# Mutating a minibinder against a DUF1289 domain-containing protein

The target is a DUF1289 domain-containing protein.

Target sequence: MSSQRIKTPCVGLCSTVYGDLVCRGCKRFHHEVVNWNLYDAEEKRAVWSRLEQLLAQVMAVKLEVFDAARLRLQLEQRQIRFVPEQSPYCWAYQLIARGSRLINQIEAYGVALLPEFRDWSLPDLRDAIDREFFLLSEAHYQRYIAPSFLQAIDR

Starting binder: SERERRRLFKRYLRRLIALYEAGDREEYERVLEELASRREDFSEDHMSSVRLVKEVKDFKAAAFMAEDWLDYFEDEYEDDELEALFGGDRRRRR

The predicted pose of the binder on its target:
Amino acid sequence: MSSQRIKTPCVGLCSTVYGDLVCRGCKRFHHEVVNWNLYDAEEKRAVWSRLEQLLAQVMAVKLEVFDAARLRLQLEQRQIRFVPEQSPYCWAYQLIARGSRLINQIEAYGVALLPEFRDWSLPDLRDAIDREFFLLSEAHYQRYIAPSFLQAIDR
Amino acid sequence: SERERRRLFKRYLRRLIALYEAGDREEYERVLEELASRREDFSEDHMSSVRLVKEVKDFKAAAFMAEDWLDYFEDEYEDDELEALFGGDRRRRR
């Protein structure tokens, strides 16, 4: 596909089949998961844009990417998969998601934990990021999405 | 084992994709039902993806979802691969 197929955000666990309105894995809304492959490129990019913005917000209160060029270089040289068009905060998330148990010194990658989190283990930080991303996504759903569905009658 | 379980699941996904490409809708549906019936042979993550593929009614969209899942499961790192990717940080084993 020219300009590359837009990858699914799915990360292997889709909790929306169990009744969640927001997937605990990819943080998409259930209707977005079911309809993903009926969406055109603009619709898929809109979903990605929201996910990236919300994730970057969560990352920014926990860490700083003080050297984005170094982070990118480290990911490329180590062949750790990431999306170059996304925010450096999203790159940092890929680093932590895959390496949380293996990274000795995250500063070598151009990332520093903010003072509140400086003594946290990276696995604990990863779990906190995931939990807060889920909560932020639920809040976004309730504020901006649910009114248009609920207004249509129930709930 | 978990490695064998992952290999078997990916084989099913490849088979579904090949059946779509051949236009064999009947065999596609049969294989999908076979996979869905093997709930005890696969992880809950695998089976949640099967439920999603079955929920999509459009044949082309369902096959593309199966392809998306195959891409995801092909991108999973094994533990030794993760250790190799981060080997520059430190050596654990040699």
């Amino acid at each position: 596909m020219s300009s590359q197929r837009i990858k699914t955000p799915c990360v292997g666990l889709c909790s929306t089949v169990y009744g969640d309105l927001v997937c605990r894995g990819c943080k998409r809304f259930h209707h977005e998961v079911v309809n993903w492959n009926l969406y055109d490129a603009e619709e898929k990019r809109a979903v990605w844009s929201r996910l990236e913005q919300l994730l970057a917000q969560v990352m920014a209160v926990k860490l700083e990417v003080f050297d984005a060029a170094r982070l990118r270089l480290q990911l490329e040289q180590r062949q750790i998969r990431f999306v170059p068009e996304q925010s450096p905060y999203c790159w940092a998330y890929q680093l932590i998601a895959r390496g949380s148990r293996l990274i000795n010194q995250i500063e070598a990658y151009g990332v520093a934990l903010l003072p509140e989190f400086r003594d946290w283990s990276l696995p604990d930080l990863r779990d906190a990021i995931d939990r807060e991303f889920f909560l932020l996504s639920e809040a976004h759903y309730q504020r901006y999405i649910a009114p248009s569905f609920l207004q249509a009658i129930d709930r | 084992s978990e490695r064998e379980r992952r290999r078997l699941f990916k084989r099913y996904l490849r088979r579904l994709i090949a059946l779509y490409e051949a236009g064999d809708r009947e065999e596609y549906e049969r294989v999908l039902e076979e996979l869905a019936s093997r709930r005890e042979d696969f992880s809950e993550d695998h089976m949640s993806s099967v439920r999603l593929v079955k929920e999509v009614k459009d044949f082309k969209a369902a096959a593309f979802m199966a392809e998306d899942w195959l891409d995801y499961f092909e991108d999973e790192y094994e533990d030794d691969e993760l250790e190799a990717l981060f080997g520059g940080d430190r050596r654990r084993r040699r």

All structures and binding outcomes here are computed predictions, not measurements.

## Design 1: Val56 to Trp

The Val56 to Trp variant should bind the target less tightly than the starting design, our first incumbent. The mutation puts a bulky aromatic ring in place of a small branched side chain in a binder loop. Neither design can be placed reliably on the target, so contacts cannot explain the loss. Val56 stays.

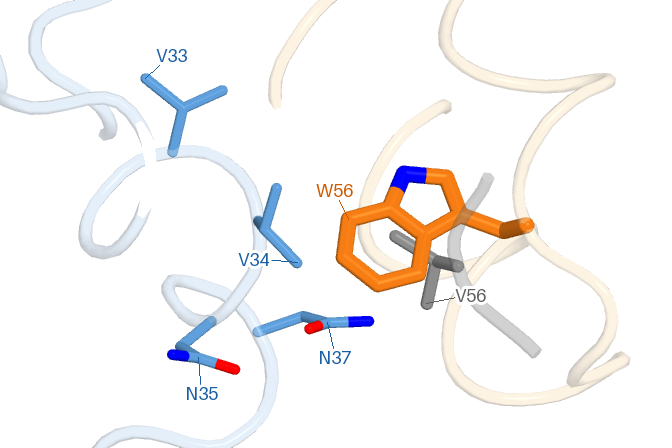
Val56 to Trp, with the old side chain in gray, the new one in orange, and target Val33, Val34, Asn35 and Asn37 in blue. Only one of the repeated predictions is pictured each time, with dashes for its possible hydrogen bonds; the discussion ignores those that don't recur across predictions.

## Design 2: Trp69 to His

Trp69 to His pushes predicted binding upward. The binder now takes a definite position on the target, with His69, in helix 4, resting against target Cys10. The smaller, more polar ring may fit where tryptophan cannot, although there is no reliable earlier structure to compare. This design becomes the incumbent.

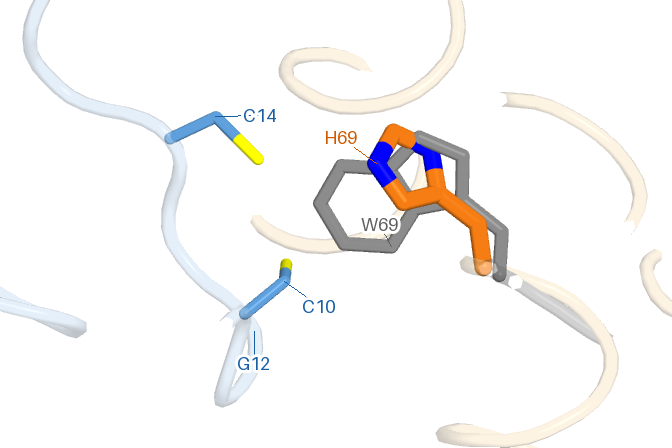
Trp69 to His, with target Cys10, Gly12 and Cys14.

## Design 3: Arg51 to Pro

If Arg51 to Pro is tested, it should come out far behind the incumbent. Arg51, in helix 3, lies against target Val17 and Tyr18, whereas the proline variant has no dependable binding position. Proline lacks the backbone NH that a helix uses for hydrogen bonding, so it probably distorts helix 3 as well as removing a useful side chain. The mutation is dropped.

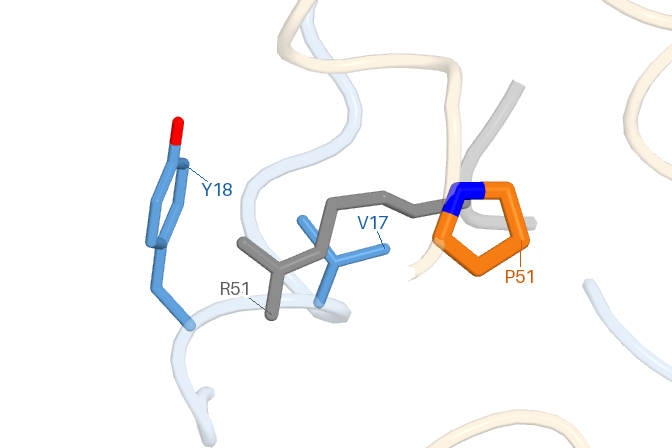
Arg51 to Pro, with target Val17 and Tyr18.

## Design 4: Asp45 to Ile

The Asp45 to Ile variant should bind about as well as the incumbent. Asp45, in helix 3, touches target Gly12 and Leu13 and hydrogen bonds to the backbone of that leucine. Isoleucine keeps only the Gly12 contact. Either the hydrogen bond is worth little, or nonpolar packing makes up for it. The incumbent is unchanged.

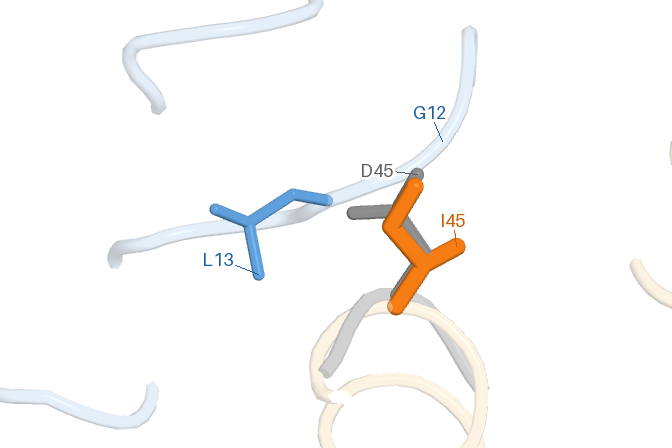
Asp45 to Ile, with target Gly12 and Leu13.

## Design 5: Ala63 to Asp

Ala63 to Asp pushes predicted binding sharply downward. Ala63, in helix 4, only grazes target Met1, yet with aspartate the binder no longer settles convincingly on the target. So faint a contact hardly explains the loss. A likelier cause lies within the binder, since aspartate is a poorer helix former and its charge is costly to bury. Ala63 stays.

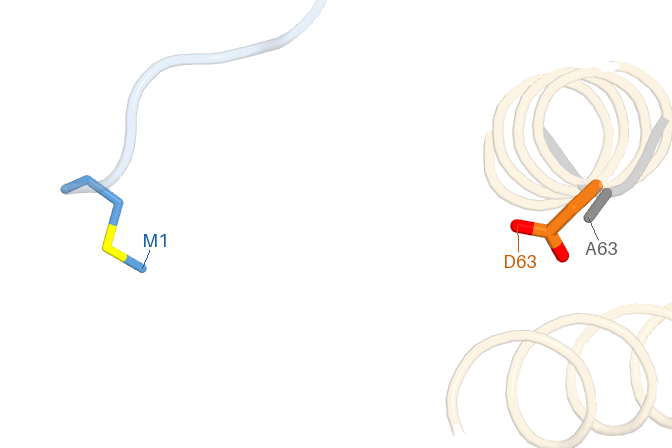
Ala63 to Asp, with target Met1.

## Design 6: Leu52 to Lys and Tyr77 to Met

If Leu52 to Lys and Tyr77 to Met are tested together, they should come out far behind the incumbent. Leu52, in helix 3, sits on a nonpolar patch formed by target Cys14, Val17 and Val33. Tyr77, in a loop, lies against target Arg81 and Arg98 and hydrogen bonds to both the backbone and side chain of Arg81.

The variant's position on the target is uncertain. Lysine would bring a charge to the nonpolar patch, and methionine lacks tyrosine's ring and hydroxyl. Either could be responsible, and neither is kept.

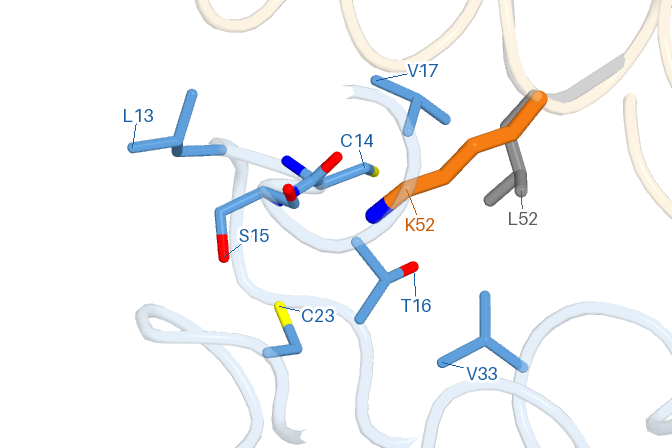
Leu52 to Lys, with the variant superimposed on the earlier design's pose, beside target Leu13, Cys14, Ser15, Thr16, Val17, Cys23 and Val33.

## Design 7: Asp45 to Arg

The Asp45 to Arg variant should bind more tightly than the incumbent. Position 45 still touches target Gly12, but its hydrogen bond moves from the backbone of target Leu13 to that of Val11. Elsewhere, binder Asp58 loses contact with target Leu38, and binder Ala61 with target Asn37.

Isoleucine also removes the negative charge here, with no predicted gain, so the benefit probably comes from arginine itself, whose long side chain can donate a hydrogen bond to a backbone carbonyl. Arg45 joins His69 in the incumbent.

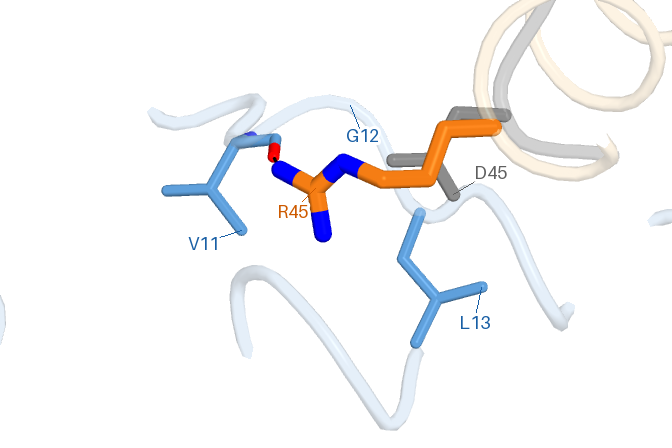
Asp45 to Arg, with target Val11, Gly12 and Leu13.

## Design 8: Ala63 to Gly

Ala63 to Gly moves predicted binding downward. The light touch on target Met1 disappears, and binder Val56, Ala61 and Glu67 lose their contacts with target Val34, Leu38 and Arg5, respectively. Flexible glycine may loosen helix 4 and the loop before it. Together with the aspartate result, this suggests that alanine supports the binder's own shape. Ala63 stays.

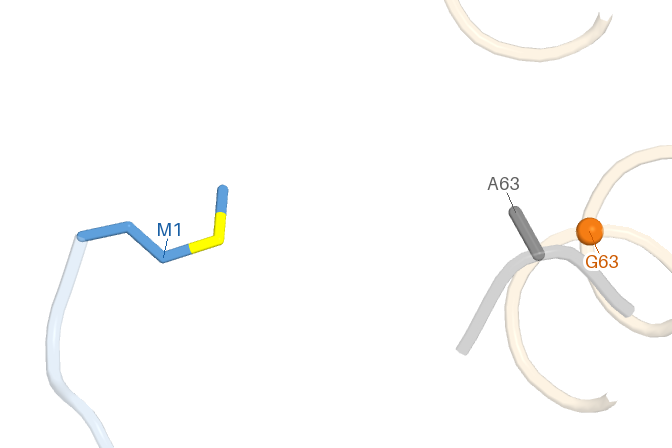
Ala63 to Gly, with target Met1.

## Design 9: Phe64 to Leu and Arg90 to Val

Tested together, Phe64 to Leu and Arg90 to Val should come out ahead of the incumbent. In helix 4, Phe64 touches target Met1 and Asn37, while leucine keeps only Asn37. In the binder's tail, Arg90 merely brushes target Leu102, while valine packs against it, a natural pairing of nonpolar side chains. Binder Phe86 also gains a backbone hydrogen bond to target Arg78.

Neither mutation is tried alone, so the credit cannot be divided. Both carry forward.

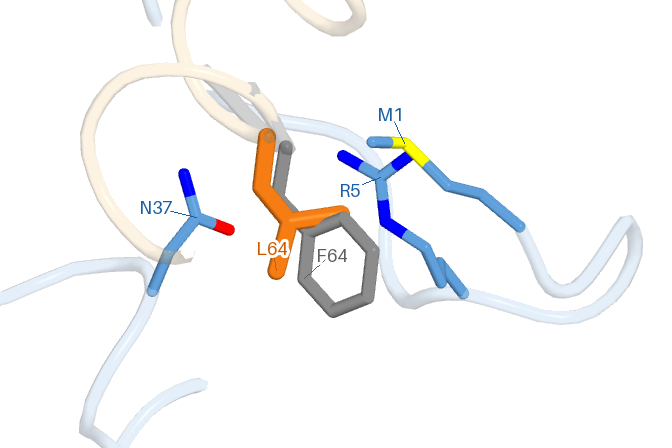
Phe64 to Leu, with target Met1, Arg5 and Asn37.

## Design 10: Arg51 to Tyr

The Arg51 to Tyr variant should hold the target more tightly than the incumbent. Its partners are still target Val17 and Tyr18, so the gain may lie in the quality of the fit. An aromatic ring offers these residues a broad, uncharged surface, and unlike proline, tyrosine leaves the helical backbone able to hydrogen bond. Tyr51 enters the incumbent.

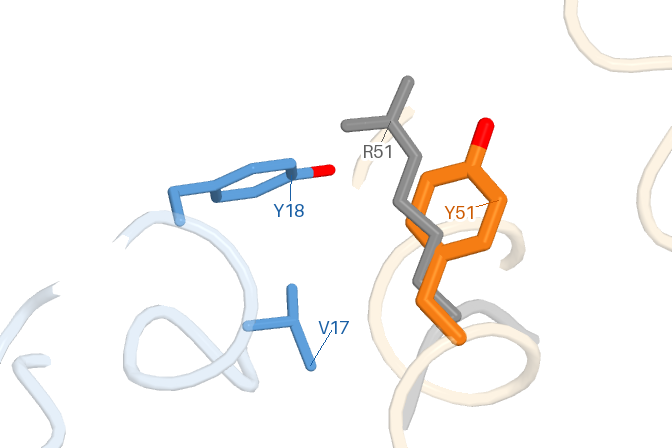
Arg51 to Tyr, with target Val17 and Tyr18.

## Design 11: Lys57 to Pro

Lys57 to Pro leaves predicted binding basically where it is. Neither residue makes lasting contact with the target, although nearby binder Glu55 shifts from target Val34 to Val17. Compare position 51: proline is costly in that interface helix but tolerated here, probably because a loop accommodates its ring more easily. The incumbent keeps Lys57.

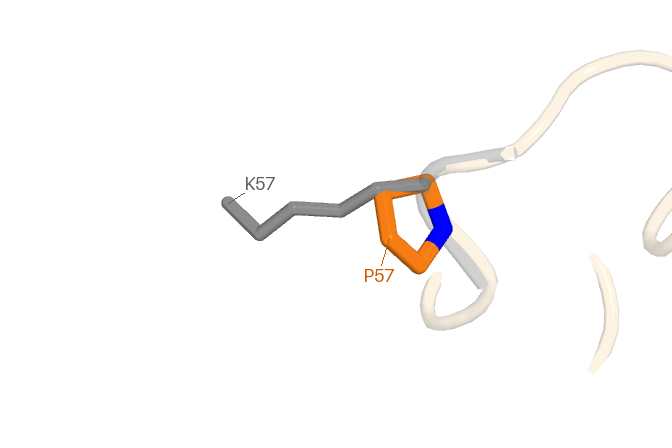
Lys57 to Pro, with no target residue near enough to show.

## Design 12: Leu85 to Asp and Val90 to Glu

If Leu85 to Asp and Val90 to Glu are tested as a pair, they should fall behind the incumbent. Leu85, in helix 5, lies against target Ile80 and makes a backbone hydrogen bond to target Arg78. Aspartate loses both and simply touches Arg78. Val90, which in the present incumbent also rests on target Arg78, becomes a glutamate that just grazes target Asn104.

Binder Phe86 loses contact with target Arg98, while binder Tyr20, Leu64 and Glu67 pick up target Met1. Replacing nonpolar side chains with acids plausibly disturbs the packing around helix 5, despite the nearby target arginines, but the two effects cannot be separated. Both mutations are dropped.

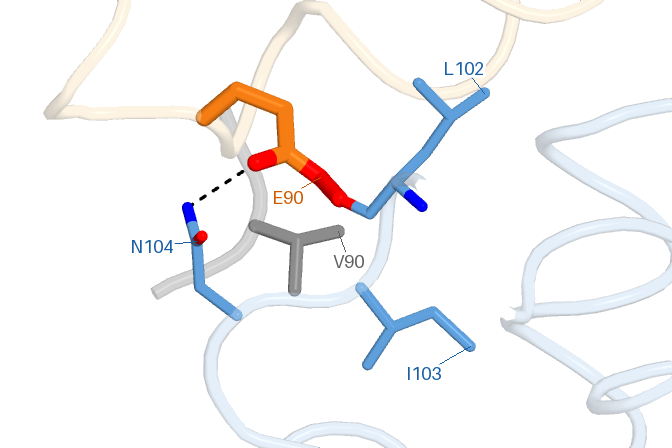
Val90 to Glu, with the old binder superimposed on the new pose, beside target Leu102, Ile103 and Asn104.

## Design 13: Ser1 to Gly and Phe73 to Trp

The variant with Ser1 to Gly and Phe73 to Trp should bind about as well as the incumbent. Position 1, at the binder's tip, has no persistent target contact in either form. In helix 4, Phe73 skims target Gly12, and the larger tryptophan meets it more fully, with no evident benefit to the pair. Neither mutation is kept.

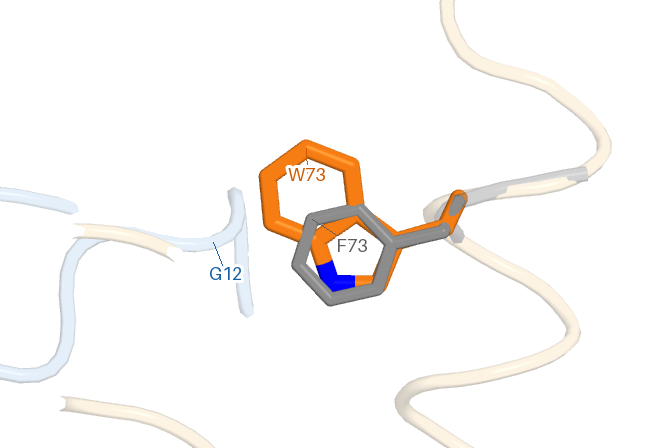
Phe73 to Trp, with target Gly12.

## Design 14: Ser43 to Thr

Ser43 to Thr makes basically no difference to predicted binding. It adds a methyl group at a loop position that does not steadily engage the target before or after. Far along the chain, binder Asp89 gains hydrogen bonds to target Tyr109 and the backbone of target Asn104, so new contacts need not mean a better design. Ser43 stays.

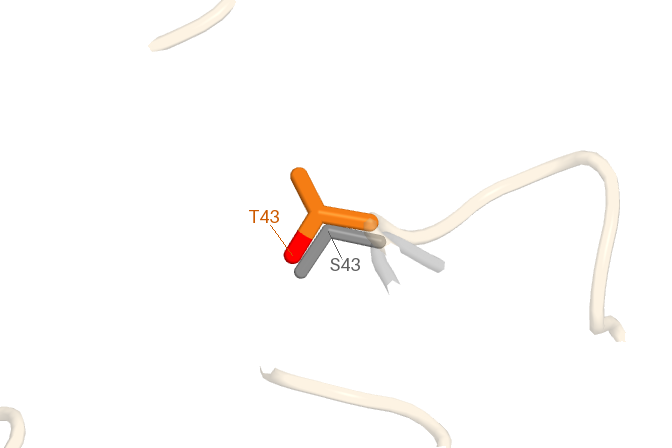
Ser43 to Thr, with no target residue near enough to show.

## Design 15: Ser49 to Gln

If Ser49 to Gln is tested, it should come out roughly level with the incumbent. Ser49, in helix 3, lightly touches target Cys14. The longer glutamine reaches target Gly12 and hydrogen bonds to its backbone. Binder Arg45 gains contact with target Leu13, but binder His69 loses target Cys10, so the changes may cancel. Ser49 stays.

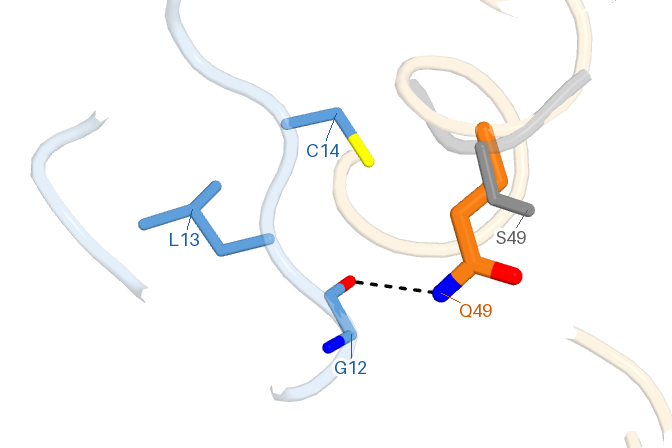
Ser49 to Gln, with target Gly12, Leu13 and Cys14.

## Design 16: Asp75 to Ser

The Asp75 to Ser variant should bind about as tightly as the incumbent. Asp75, in helix 4, rests against target Arg81 and makes a backbone hydrogen bond to it. Serine keeps the packing but loses the bond. Binder Asp71 now forms a salt bridge with that arginine, which may compensate, and binder Phe73 and Phe86 gain contact with target Gly12 and Arg78, respectively. Asp75 stays.

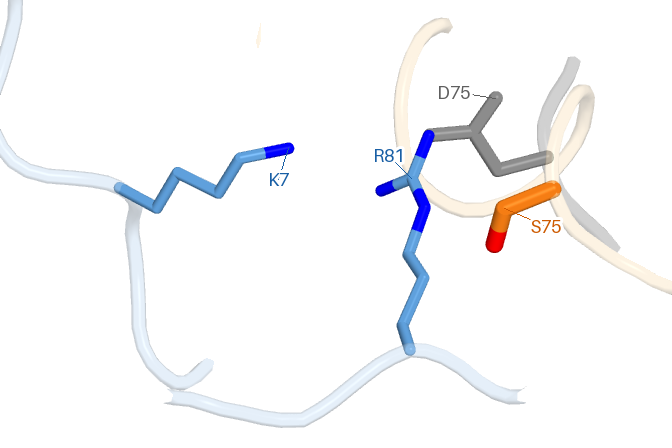
Asp75 to Ser, with target Lys7 and Arg81.

## The resulting binder

The best design is design 10, which carries Asp45 to Arg, Arg51 to Tyr, Phe64 to Leu, Trp69 to His and Arg90 to Val. It is predicted to bind far better than the start, with a confidently modelled interface.

Final binder: SERERRRLFKRYLRRLIALYEAGDREEYERVLEELASRREDFSERHMSSVYLVKEVKDFKAAALMAEDHLDYFEDEYEDDELEALFGGDVRRRR

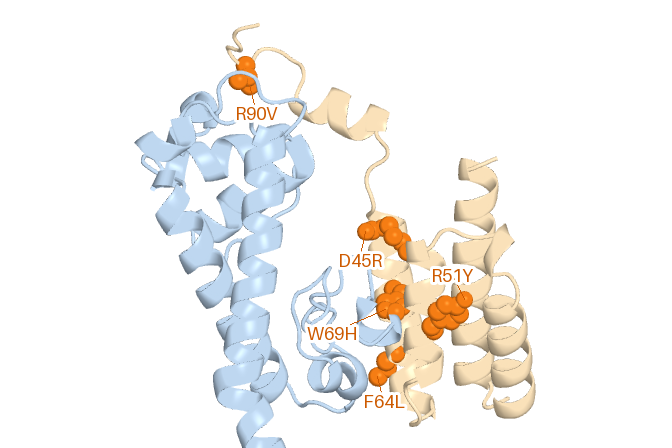
The whole final complex, with the target in pale blue, the binder in pale orange, and side chains that differ from the start as orange spheres.

## What this target wants from a binder

Along helix 3, the predictions favor an aromatic residue at binder position 51, against target Val17 and Tyr18, and retain nonpolar Leu52 against target Cys14, Val17 and Val33. Beside the target loop from Cys10 to Cys14, they favor histidine over tryptophan at binder position 69 and a long hydrogen bond donor, arginine, at 45. Binder Ser48 and Tyr72 also hydrogen bond to that loop's backbone, while acidic Glu67 and Asp68 on the binder form salt bridges with target Arg5.

On the target's other contact surface, the favored design relies largely on aromatic and nonpolar side chains. Binder Tyr77 meets target Arg81 and Arg98, binder Leu85 covers target Ile80, and binder Phe86 nestles among target Ile80, Leu95, Arg98, Gly99, Leu102, Ile103 and Tyr109. Binder Leu64 and Val90, against target Asn37 and Arg78 respectively, are supported only as a pair.

Within the binder, the predictions argue against proline at 51, tryptophan at 56, and aspartate or glycine in place of Ala63. They also disfavor lysine at 52 combined with methionine at 77, and acids at both 85 and 90. Overall, they favor intact helices, nonpolar side chains on nonpolar patches, and polar groups that reach the target's exposed backbone without displacing existing contacts.